# An antibody Fv against an Azospirillum nucleotidyltransferase domain

The target was a nucleotidyltransferase domain-containing protein from Azospirillum. Its site comprised an acidic helix, the following loop with its proline and aromatic residues, a second loop and the N-terminal region.

Target sequence: MMNEVRLRALDTVKRTVFDRLAGHPARVYLFGSRARGDAGQRSGIDVAIEPPEPRQPGLIALIDEDLEESTVPYFVDVVDLSTAGSKLRDAVKRESVEWHPPKAPEDPRPVSRA

Starting Fv: VH: QVQLQESGPGLVKPSETLSLTCTVSGFSISESFWHWVRQAPGKGLEWLGVIIGEEFTYYNTPFTSRLTISVDTSKNQFSLKLSSVTAADTAVYYCARGTRTRPEHWGQGTLVTVSS VL: EIVLTQSPDFQSVTPKEKVTITCRASQSISKRLHWYQQKPDQSPKLLIKHASKLVSGIPSRFSGSGSGTDFTLTINSLEAEDAATYYCQQGYTGDLTFGQGTKLEIK

This is the structural model for those sequences.
């Protein structure tokens, strides 16, 4: 029961982040307690982003806002790796799981016609 | 538009359980975050907790041992139970719809007095 | 726990004046700060979300700014109906918290 809620939340975070990044060559990492596997029931979700080149001002803030407006029940902390200190970059290297864009569903019926 | 209405007894005796219900209209209760916030007379706002669905709750740390928030989807209602009340629990109680982190649309509020 | 400290606690103001209310967070909260208005005997009403985004239906004389620890609510030309108590609220991490409130009265 709680494992399903957690997995749906992680999937929602992933989709939200990649929807905003749409086609840009950014790299996205889950890190912190959920990447290590030692998260408590109420632990937040830590996401690190290496933003695309060239840098788009405000992109990380828009991702933060999208996640804030979502139905994800956990707190989500989004970190911009391009401005992170070496201690945080090293932690991400040691303990992160890299995320990749989810595949679009192959559905012959379009979602919207208008 | 979403409308929220608090209901329940206005007077509760010390050591008993304060019980309130919020009736929601204009929105499905299963699709949003539902908050309880209170305000002691002449004081500021104090967040109590939030629920989404029937199973995910966050309670403000001082209340974790006394507070239960629950949903009744068949009635489109959510509820607050606060056990072992004292005079310090006297307040106006608000229900609200919002995001995980922000109450947005608030009910009218209902005063609950804890007194012998 | 993230503590929000508002300033001033109370201000008596003349209509048409510019009013500034501040909110300071005990740690950085990025832009995850929101402003509410509460008129006497009414429930709170959301004015500003995410530090600076005006909520639909709120008059444009209201604005917000700030990021990190220091935030400001501004009322550019105060109207009599703006007499109320104003609260900031953070939704960054942990338990949600409100500032202690700033009461505005009209002279």
């Amino acid at each position: 029961m709680m494992n399903e809620v957690r997995l749906r939340a992680l999937d929602t975070v992933k989709r939200t982040v990649f929807d905003r990044l749409a086609g840009h060559p950014a790299r996205v990492y889950l890190f912190g307690s959920r990447a290590r596997g030692d998260a408590g029931q109420r632990s937040g979700i830590d996401v690190a982003i290496e933003p695309p080149e060239p840098r788009q001002p405000g992109l990380i803030a828009l991702i933060d806002e999208d996640l804030e407006e979502s139905t994800v029940p956990y707190f989500v902390d989004v970190v911009d790796l391009s401005t992170a200190g070496s201690k945080l970059r090293d932690a991400v290297k040691r303990e992160s799981v890299e995320w990749h864009p989810p595949k679009a569903p192959e559905d012959p019926r379009p979602v919207s016609r208008a | 538009q979403v409308q929220l209405q608090e209901s329940g007894p206005g007077l509760v005796k010390p050591s008993e359980t304060l019980s309130l219900t919020c009736t929601v209209s204009g929105f499905s209760i299963s699709e949003s975050f539902w908050h309880w916030v209170r305000q002691a007379p002449g004081k500021g706002l104090e967040w109590l907790g939030v629920i989404i669905g029937e199973e995910f709750t966050y309670y403000n740390t001082p209340f974790t041992s006394r507070l239960t928030i629950s949903v009744d989807t068949s009635k489109n209602q959510f509820s607050l139970k606060l056990s072992s009340v004292t005079a310090a629990d006297t307040a106006v109680y608000y229900c609200a719809r919002g995001t995980r982190t922000r109450p947005e649309h608030w009910g009218q509020g209902t005063l609950v007095t804890v007194s012998s | 726990e993230i503590v929000l400290t508002q300033s001033p606690d109370f201000q008596s103001v003349t209509p048409k004046e510019k009013v500034t209310i501040t909110c300071r967070a005990s740690q950085s909260i990025s832009k995850r700060l929101h402003w509410y208005q509460q008129k006497p005997d009414q429930s709170p009403k959301l004015l500003i979300k995410h530090a600076s985004k005006l909520v639909s239906g709120i008059p444009s004389r209201f604005s917000g700014s700030g990021s990190g620890t220091d935030f400001t609510l501004t009322i550019n030309s105060l109207e009599a109906e703006d007499a109320a108590t104003y609260y900031c609220q953070q939704g960054y991490t942990g338990d949600l918290t409100f500032g202690q409130g700033t009461k505005l009265e009209i002279k």

All structures were computed, and every statement about binding rests on a prediction, not a measurement. Binder residues carry H: or L: for the heavy or light chain, numbered sequentially along each; target residues have no prefix. Each variant was built on and compared with the reference, the best design up to that point.

## The heavy chain at the helix end and proline loop

The first variant combined H:T99->N + H:R102->H + L:S30->D. In CDR-H3, H:T99 had grazed E68 and E69, and H:R102 had formed a salt bridge with E69; L:S30 in CDR-L1 had no steady partner. The variant was expected to be a far weaker binder and could not be placed reliably on the target. Losing a positive charge and adding a negative one may have suited the acidic site poorly, but the effects were not separated.

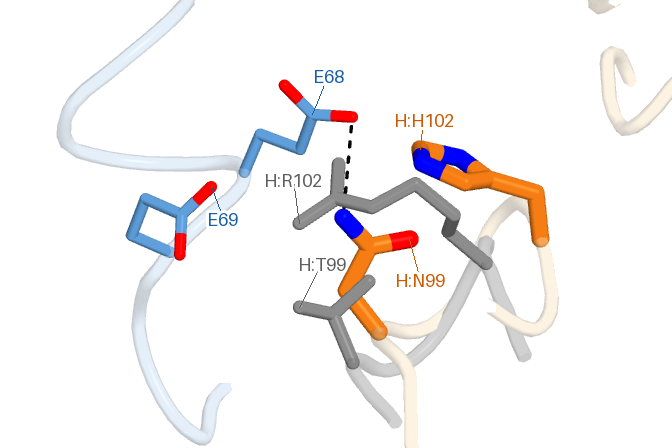
H:T99->N and H:R102->H near E68 and E69, with old side chains in gray, new ones in orange and target residues in blue. Dashes in these pictures mark polar contacts in a single prediction; the text follows the consensus of the predictions, so the two can differ.

H:F33->I replaced a CDR-H1 ring that lay against T71 and P73. A much weaker binder was predicted, with no dependable pose. Isoleucine is also hydrophobic, so its shape, branched close to the backbone, may have been the difficulty.

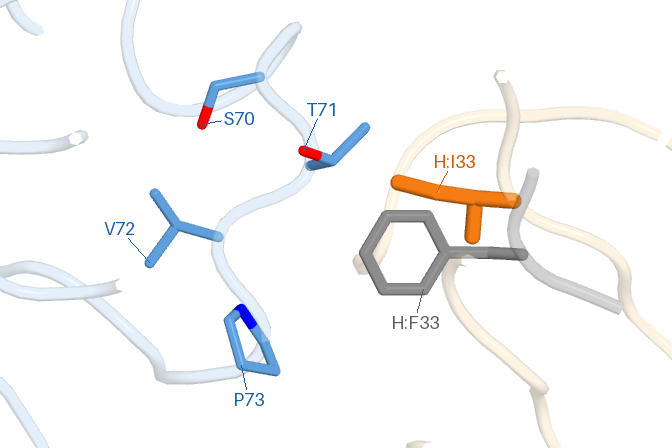
H:F33->I beside S70, T71, V72 and P73.

H:F33->S put a small polar group in place of the same ring over T71 and P73. This too was expected to bind far more weakly. Its position on the target was uncertain, but serine probably offered too little nonpolar surface to cover the proline.

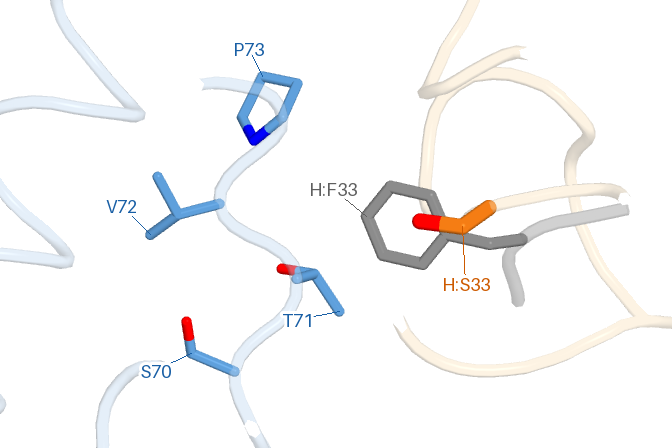
H:F33->S with the target loop from S70 to P73.

In CDR-H3, H:R100->S shortened an arginine that rested on P73 and F75. Predicted binding fell sharply, and no trustworthy pose emerged. Arginine can pack against rings with its long stem and flat tip, a reach that serine presumably could not supply.

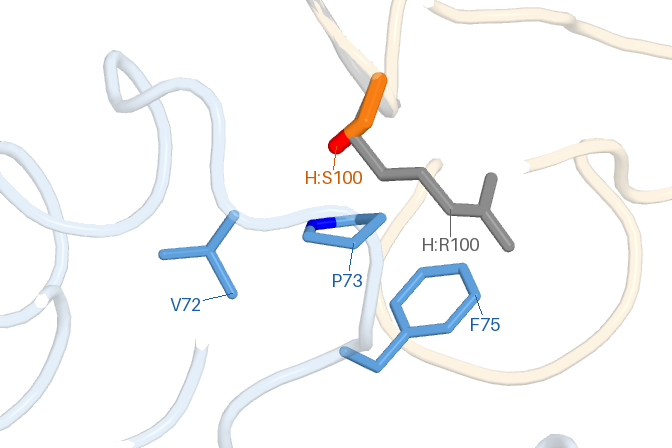
H:R100->S near V72, P73 and F75, with the variant laid onto the reference pose.

H:F56->Y added a hydroxyl to the CDR-H2 ring touching P73 and Y74. The result was expected to be a weaker binder. Burying a hydroxyl without a partner could have been the cost, though the model was too uncertain to show it.

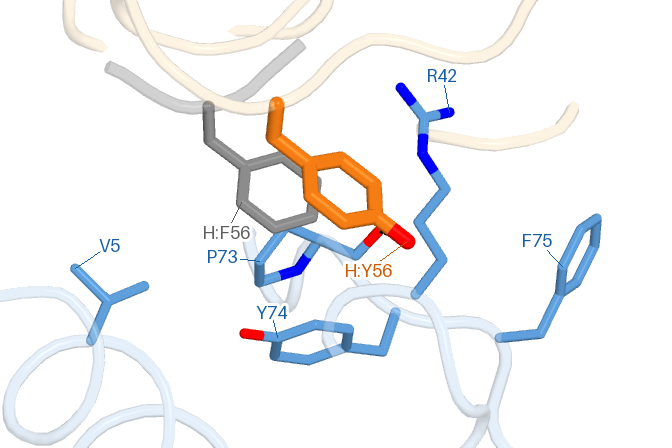
H:F56->Y among V5, R42, P73, Y74 and F75.

H:T99->N was then made alone, where threonine had lightly touched E68 and E69. Expected binding was about the same. Asparagine kept those marginal contacts; elsewhere, H:R102 gained a salt bridge and L:H50 a hydrogen bond to E68, while H:Y58 left F75. The first variant's decline therefore probably involved H:R102->H, L:S30->D or both. The starting design remained the reference.

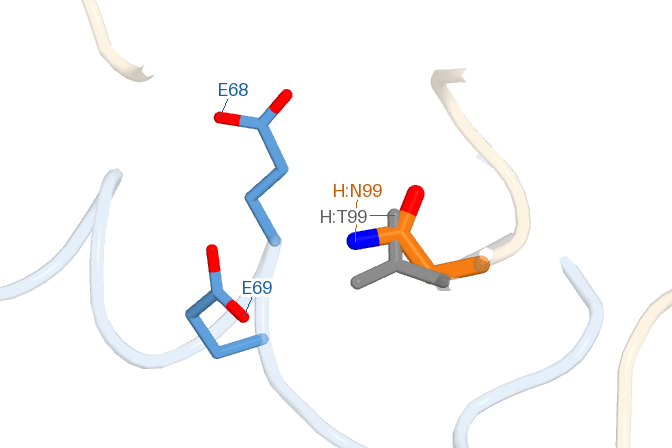
H:T99->N beside E68 and E69.

## The light chain and the acidic helix

L:R32->K altered a CDR-L1 residue that had formed a salt bridge with D64 and a hydrogen bond to the V76 backbone. This variant was expected to be a stronger binder and became the reference. Lysine gave up V76 but paired with both D64 and E68, suggesting that its compact charged tip fitted well between the carboxylates. Meanwhile H:F56 reached M2, and L:K53 stopped packing against E65.

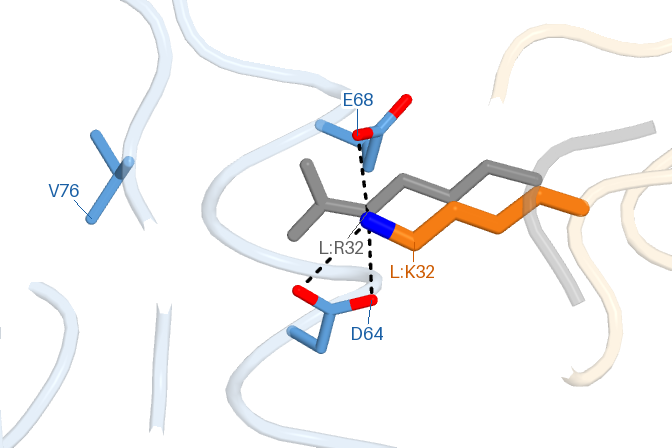
L:R32->K with D64, E68 and V76.

Next came H:E55->Y + L:K53->S + L:G94->Y. H:E55 in CDR-H2 had made a backbone hydrogen bond to R42, L:K53 in CDR-L2 had a salt bridge with E65, and L:G94 in CDR-L3 had skimmed F75. Predicted binding hardly moved, and the changes were not kept. H:Y55 lay against V5, while L:Y94 met F75 and hydrogen-bonded to the R42 backbone. However, L:S53 had no steady partner, and H:F56 lost M2, V5 and Y74, so gains and losses may have cancelled.

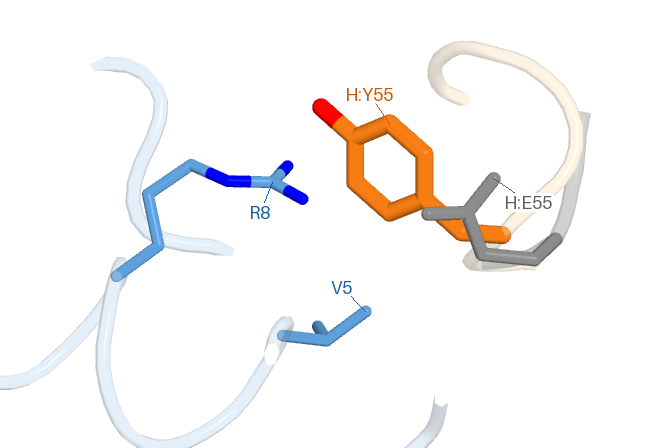
H:E55->Y near V5 and R8, with the reference binder laid onto the new pose.

L:K32->F exchanged the lysine bridging D64 and E68 for an uncharged ring. A weaker binder was expected. The ring packed along D64, E65 and E68, and both H:R102 and L:H50 gained polar contacts with E68. Covering these acids was apparently a poor substitute for pairing with their charges.

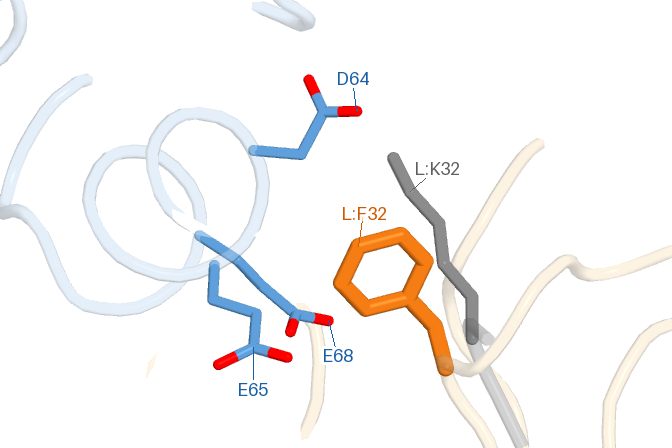
L:K32->F against D64, E65 and E68.

Another variant joined L:K49->M + L:H50->R + L:T93->M. The framework residue L:K49 had a salt bridge with E69; L:H50 in CDR-L2 lay against E65 and E68 and hydrogen-bonded to E69; L:T93 in CDR-L3 just reached F75. The variant was expected to be neither stronger nor weaker, so the reference stood. L:R50 kept the packing and formed salt bridges with E68 and E69, but the methionines made only glancing contacts and L:K53 lost its bridge to E65. Charge pairing seemed to have shifted without a net gain.

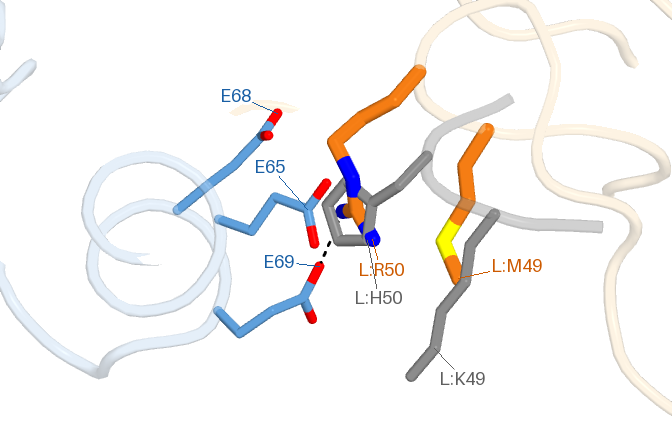
L:H50->R and L:K49->M facing E65, E68 and E69.

## Around the proline loop and its neighbours

H:I52->F introduced a ring in CDR-H2 where isoleucine had packed against T71 and P73. The prediction was for a stronger binder, and the change was carried forward. Phenylalanine touched the same residues, so the contacts alone did not explain the gain; its broader face may have covered them more fully.

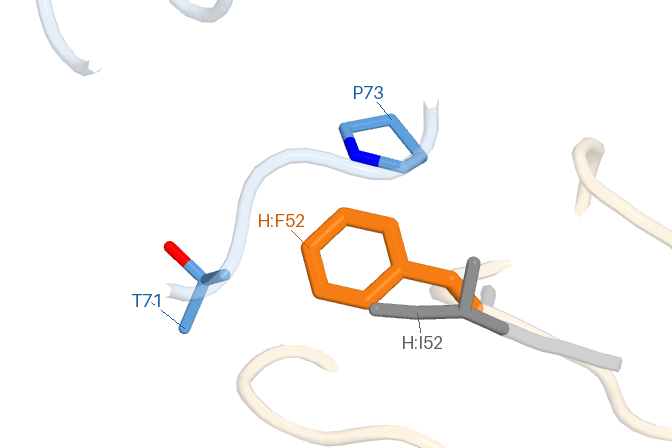
H:I52->F beside T71 and P73.

In CDR-L3, L:G91->S added a small side chain where glycine had brushed E68. With expected binding essentially unchanged, it was not retained. Serine also only brushed E68, and H:T99 lost its packing against E69. The added hydroxyl appeared to find nothing useful to do.

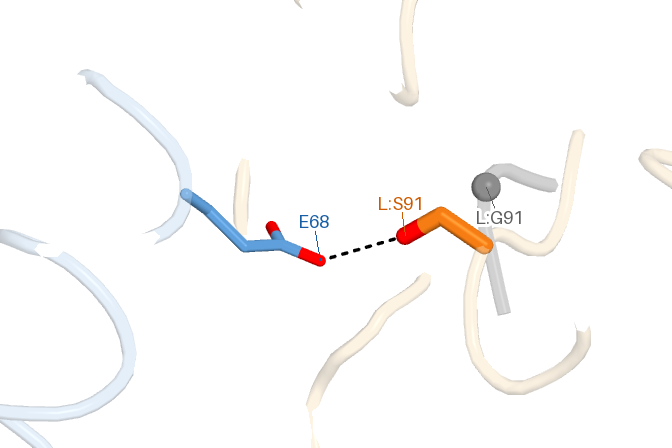
L:G91->S next to E68.

H:F33->R placed a charge where the ring had covered T71 and P73. The variant was expected to be a far weaker binder and had no reliable pose. Although acidic residues lay nearby, this position faced an uncharged patch that probably favored a nonpolar partner.

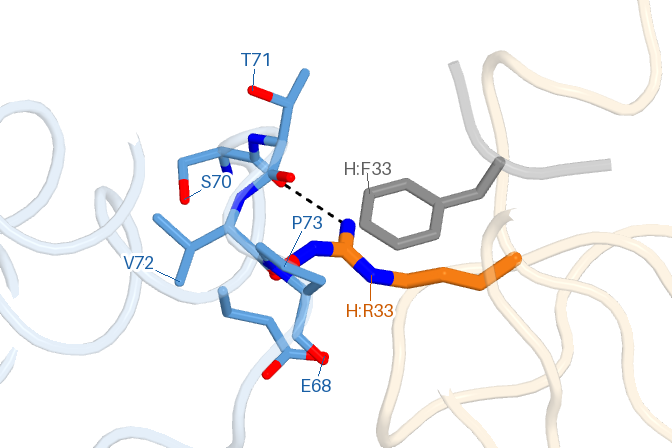
H:F33->R with E68 and the loop from S70 to P73.

H:T57->Q + H:R100->W + L:Y92->F spanned CDR-H2, CDR-H3 and CDR-L3. H:T57 had a backbone hydrogen bond to R42, and L:Y92 grazed F75. In this reference, H:R100 lay against Y74 and F75 and hydrogen-bonded to the Y74 backbone. Much weaker binding was predicted. H:Q57 and L:F92 preserved the old contacts, whereas H:W100 sat on P73 and Y74 without the hydrogen bond or F75. H:F56 lost Y74, and hydrogen bonds from H:Y58 to P73 and L:H50 to E69 disappeared, though H:R102 gained E68 and L:L96 gained F75. Tryptophan was the likeliest cause, given the earlier serine result, but it was not tested alone.

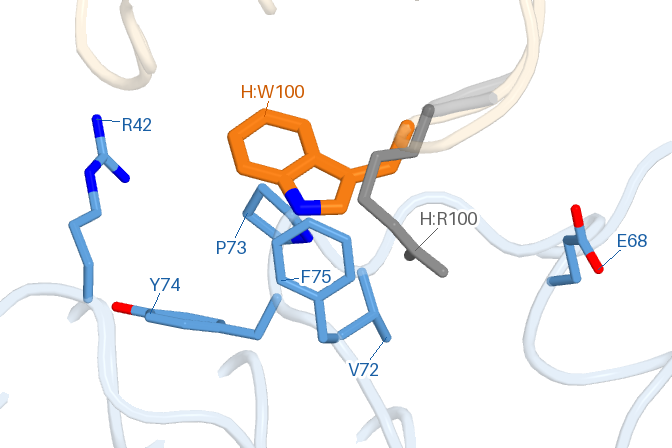
H:R100->W among R42, E68 and the loop from V72 to F75.

H:F33->L + H:F52->Y + H:T99->N changed both rings lying on T71 and P73, along with a threonine that now packed against E69. Expected to be a stronger binder, this variant became the reference. H:L33 still covered T71 and P73, so a ring was not essential there in this setting. H:Y52 left T71, kept P73, reached V5 and R8, and hydrogen-bonded to R8. H:N99 bonded to the E68 backbone. Elsewhere, H:E55 engaged M1 and the M2 backbone, and H:R100 bonded to the P73 backbone in place of H:Y58 while losing its packing on Y74. The wider polar network plausibly helped, but no single change could be credited.

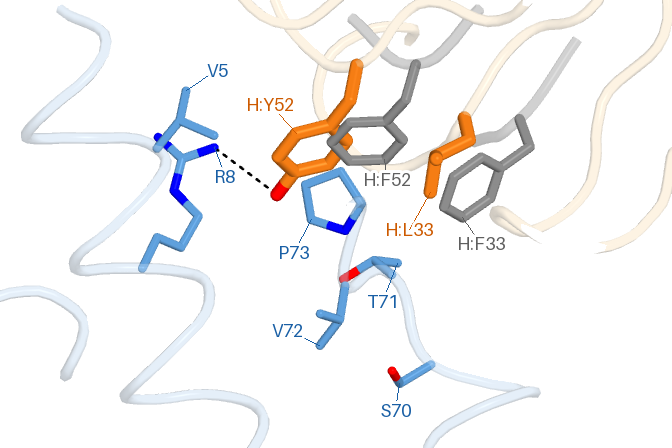
H:F52->Y and H:F33->L with V5, R8 and the loop from S70 to P73.

## The whole interface

The best design carried H:F33->L + H:I52->Y + H:T99->N + L:R32->K. It was expected to be a far stronger binder than the start, and its interface was modelled with moderate confidence.

Final Fv: VH: QVQLQESGPGLVKPSETLSLTCTVSGFSISESLWHWVRQAPGKGLEWLGVIYGEEFTYYNTPFTSRLTISVDTSKNQFSLKLSSVTAADTAVYYCARGNRTRPEHWGQGTLVTVSS VL: EIVLTQSPDFQSVTPKEKVTITCRASQSISKKLHWYQQKPDQSPKLLIKHASKLVSGIPSRFSGSGSGTDFTLTINSLEAEDAATYYCQQGYTGDLTFGQGTKLEIK

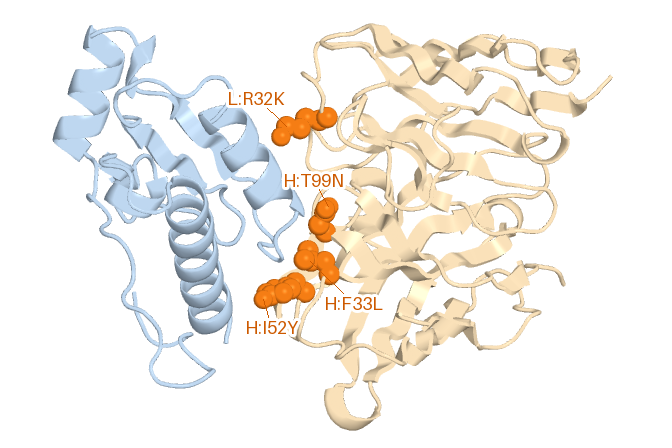
The final complex, with the target in pale blue, the binder in pale orange and side chains that differ from the start as orange spheres.

The predictions favored nonpolar cover around P73: phenylalanine at H:56, an aromatic ring at H:52, and phenylalanine at H:33, or leucine there alongside H:Y52 and H:N99. They favored arginine at H:100, which could both pack against the loop and bond to its backbone. Along the acidic helix they favored positive charges and hydrogen-bond donors, most clearly lysine at L:32, accompanied by H:T101, H:R102, L:K49, L:H50 and L:K53.

They argued against isoleucine, serine or arginine at H:33, tyrosine at H:56, replacing H:R100, and exchanging the charge at L:32 for a ring. New contacts brought no predicted benefit in the variants that also surrendered the salt bridges of L:K49 or L:K53.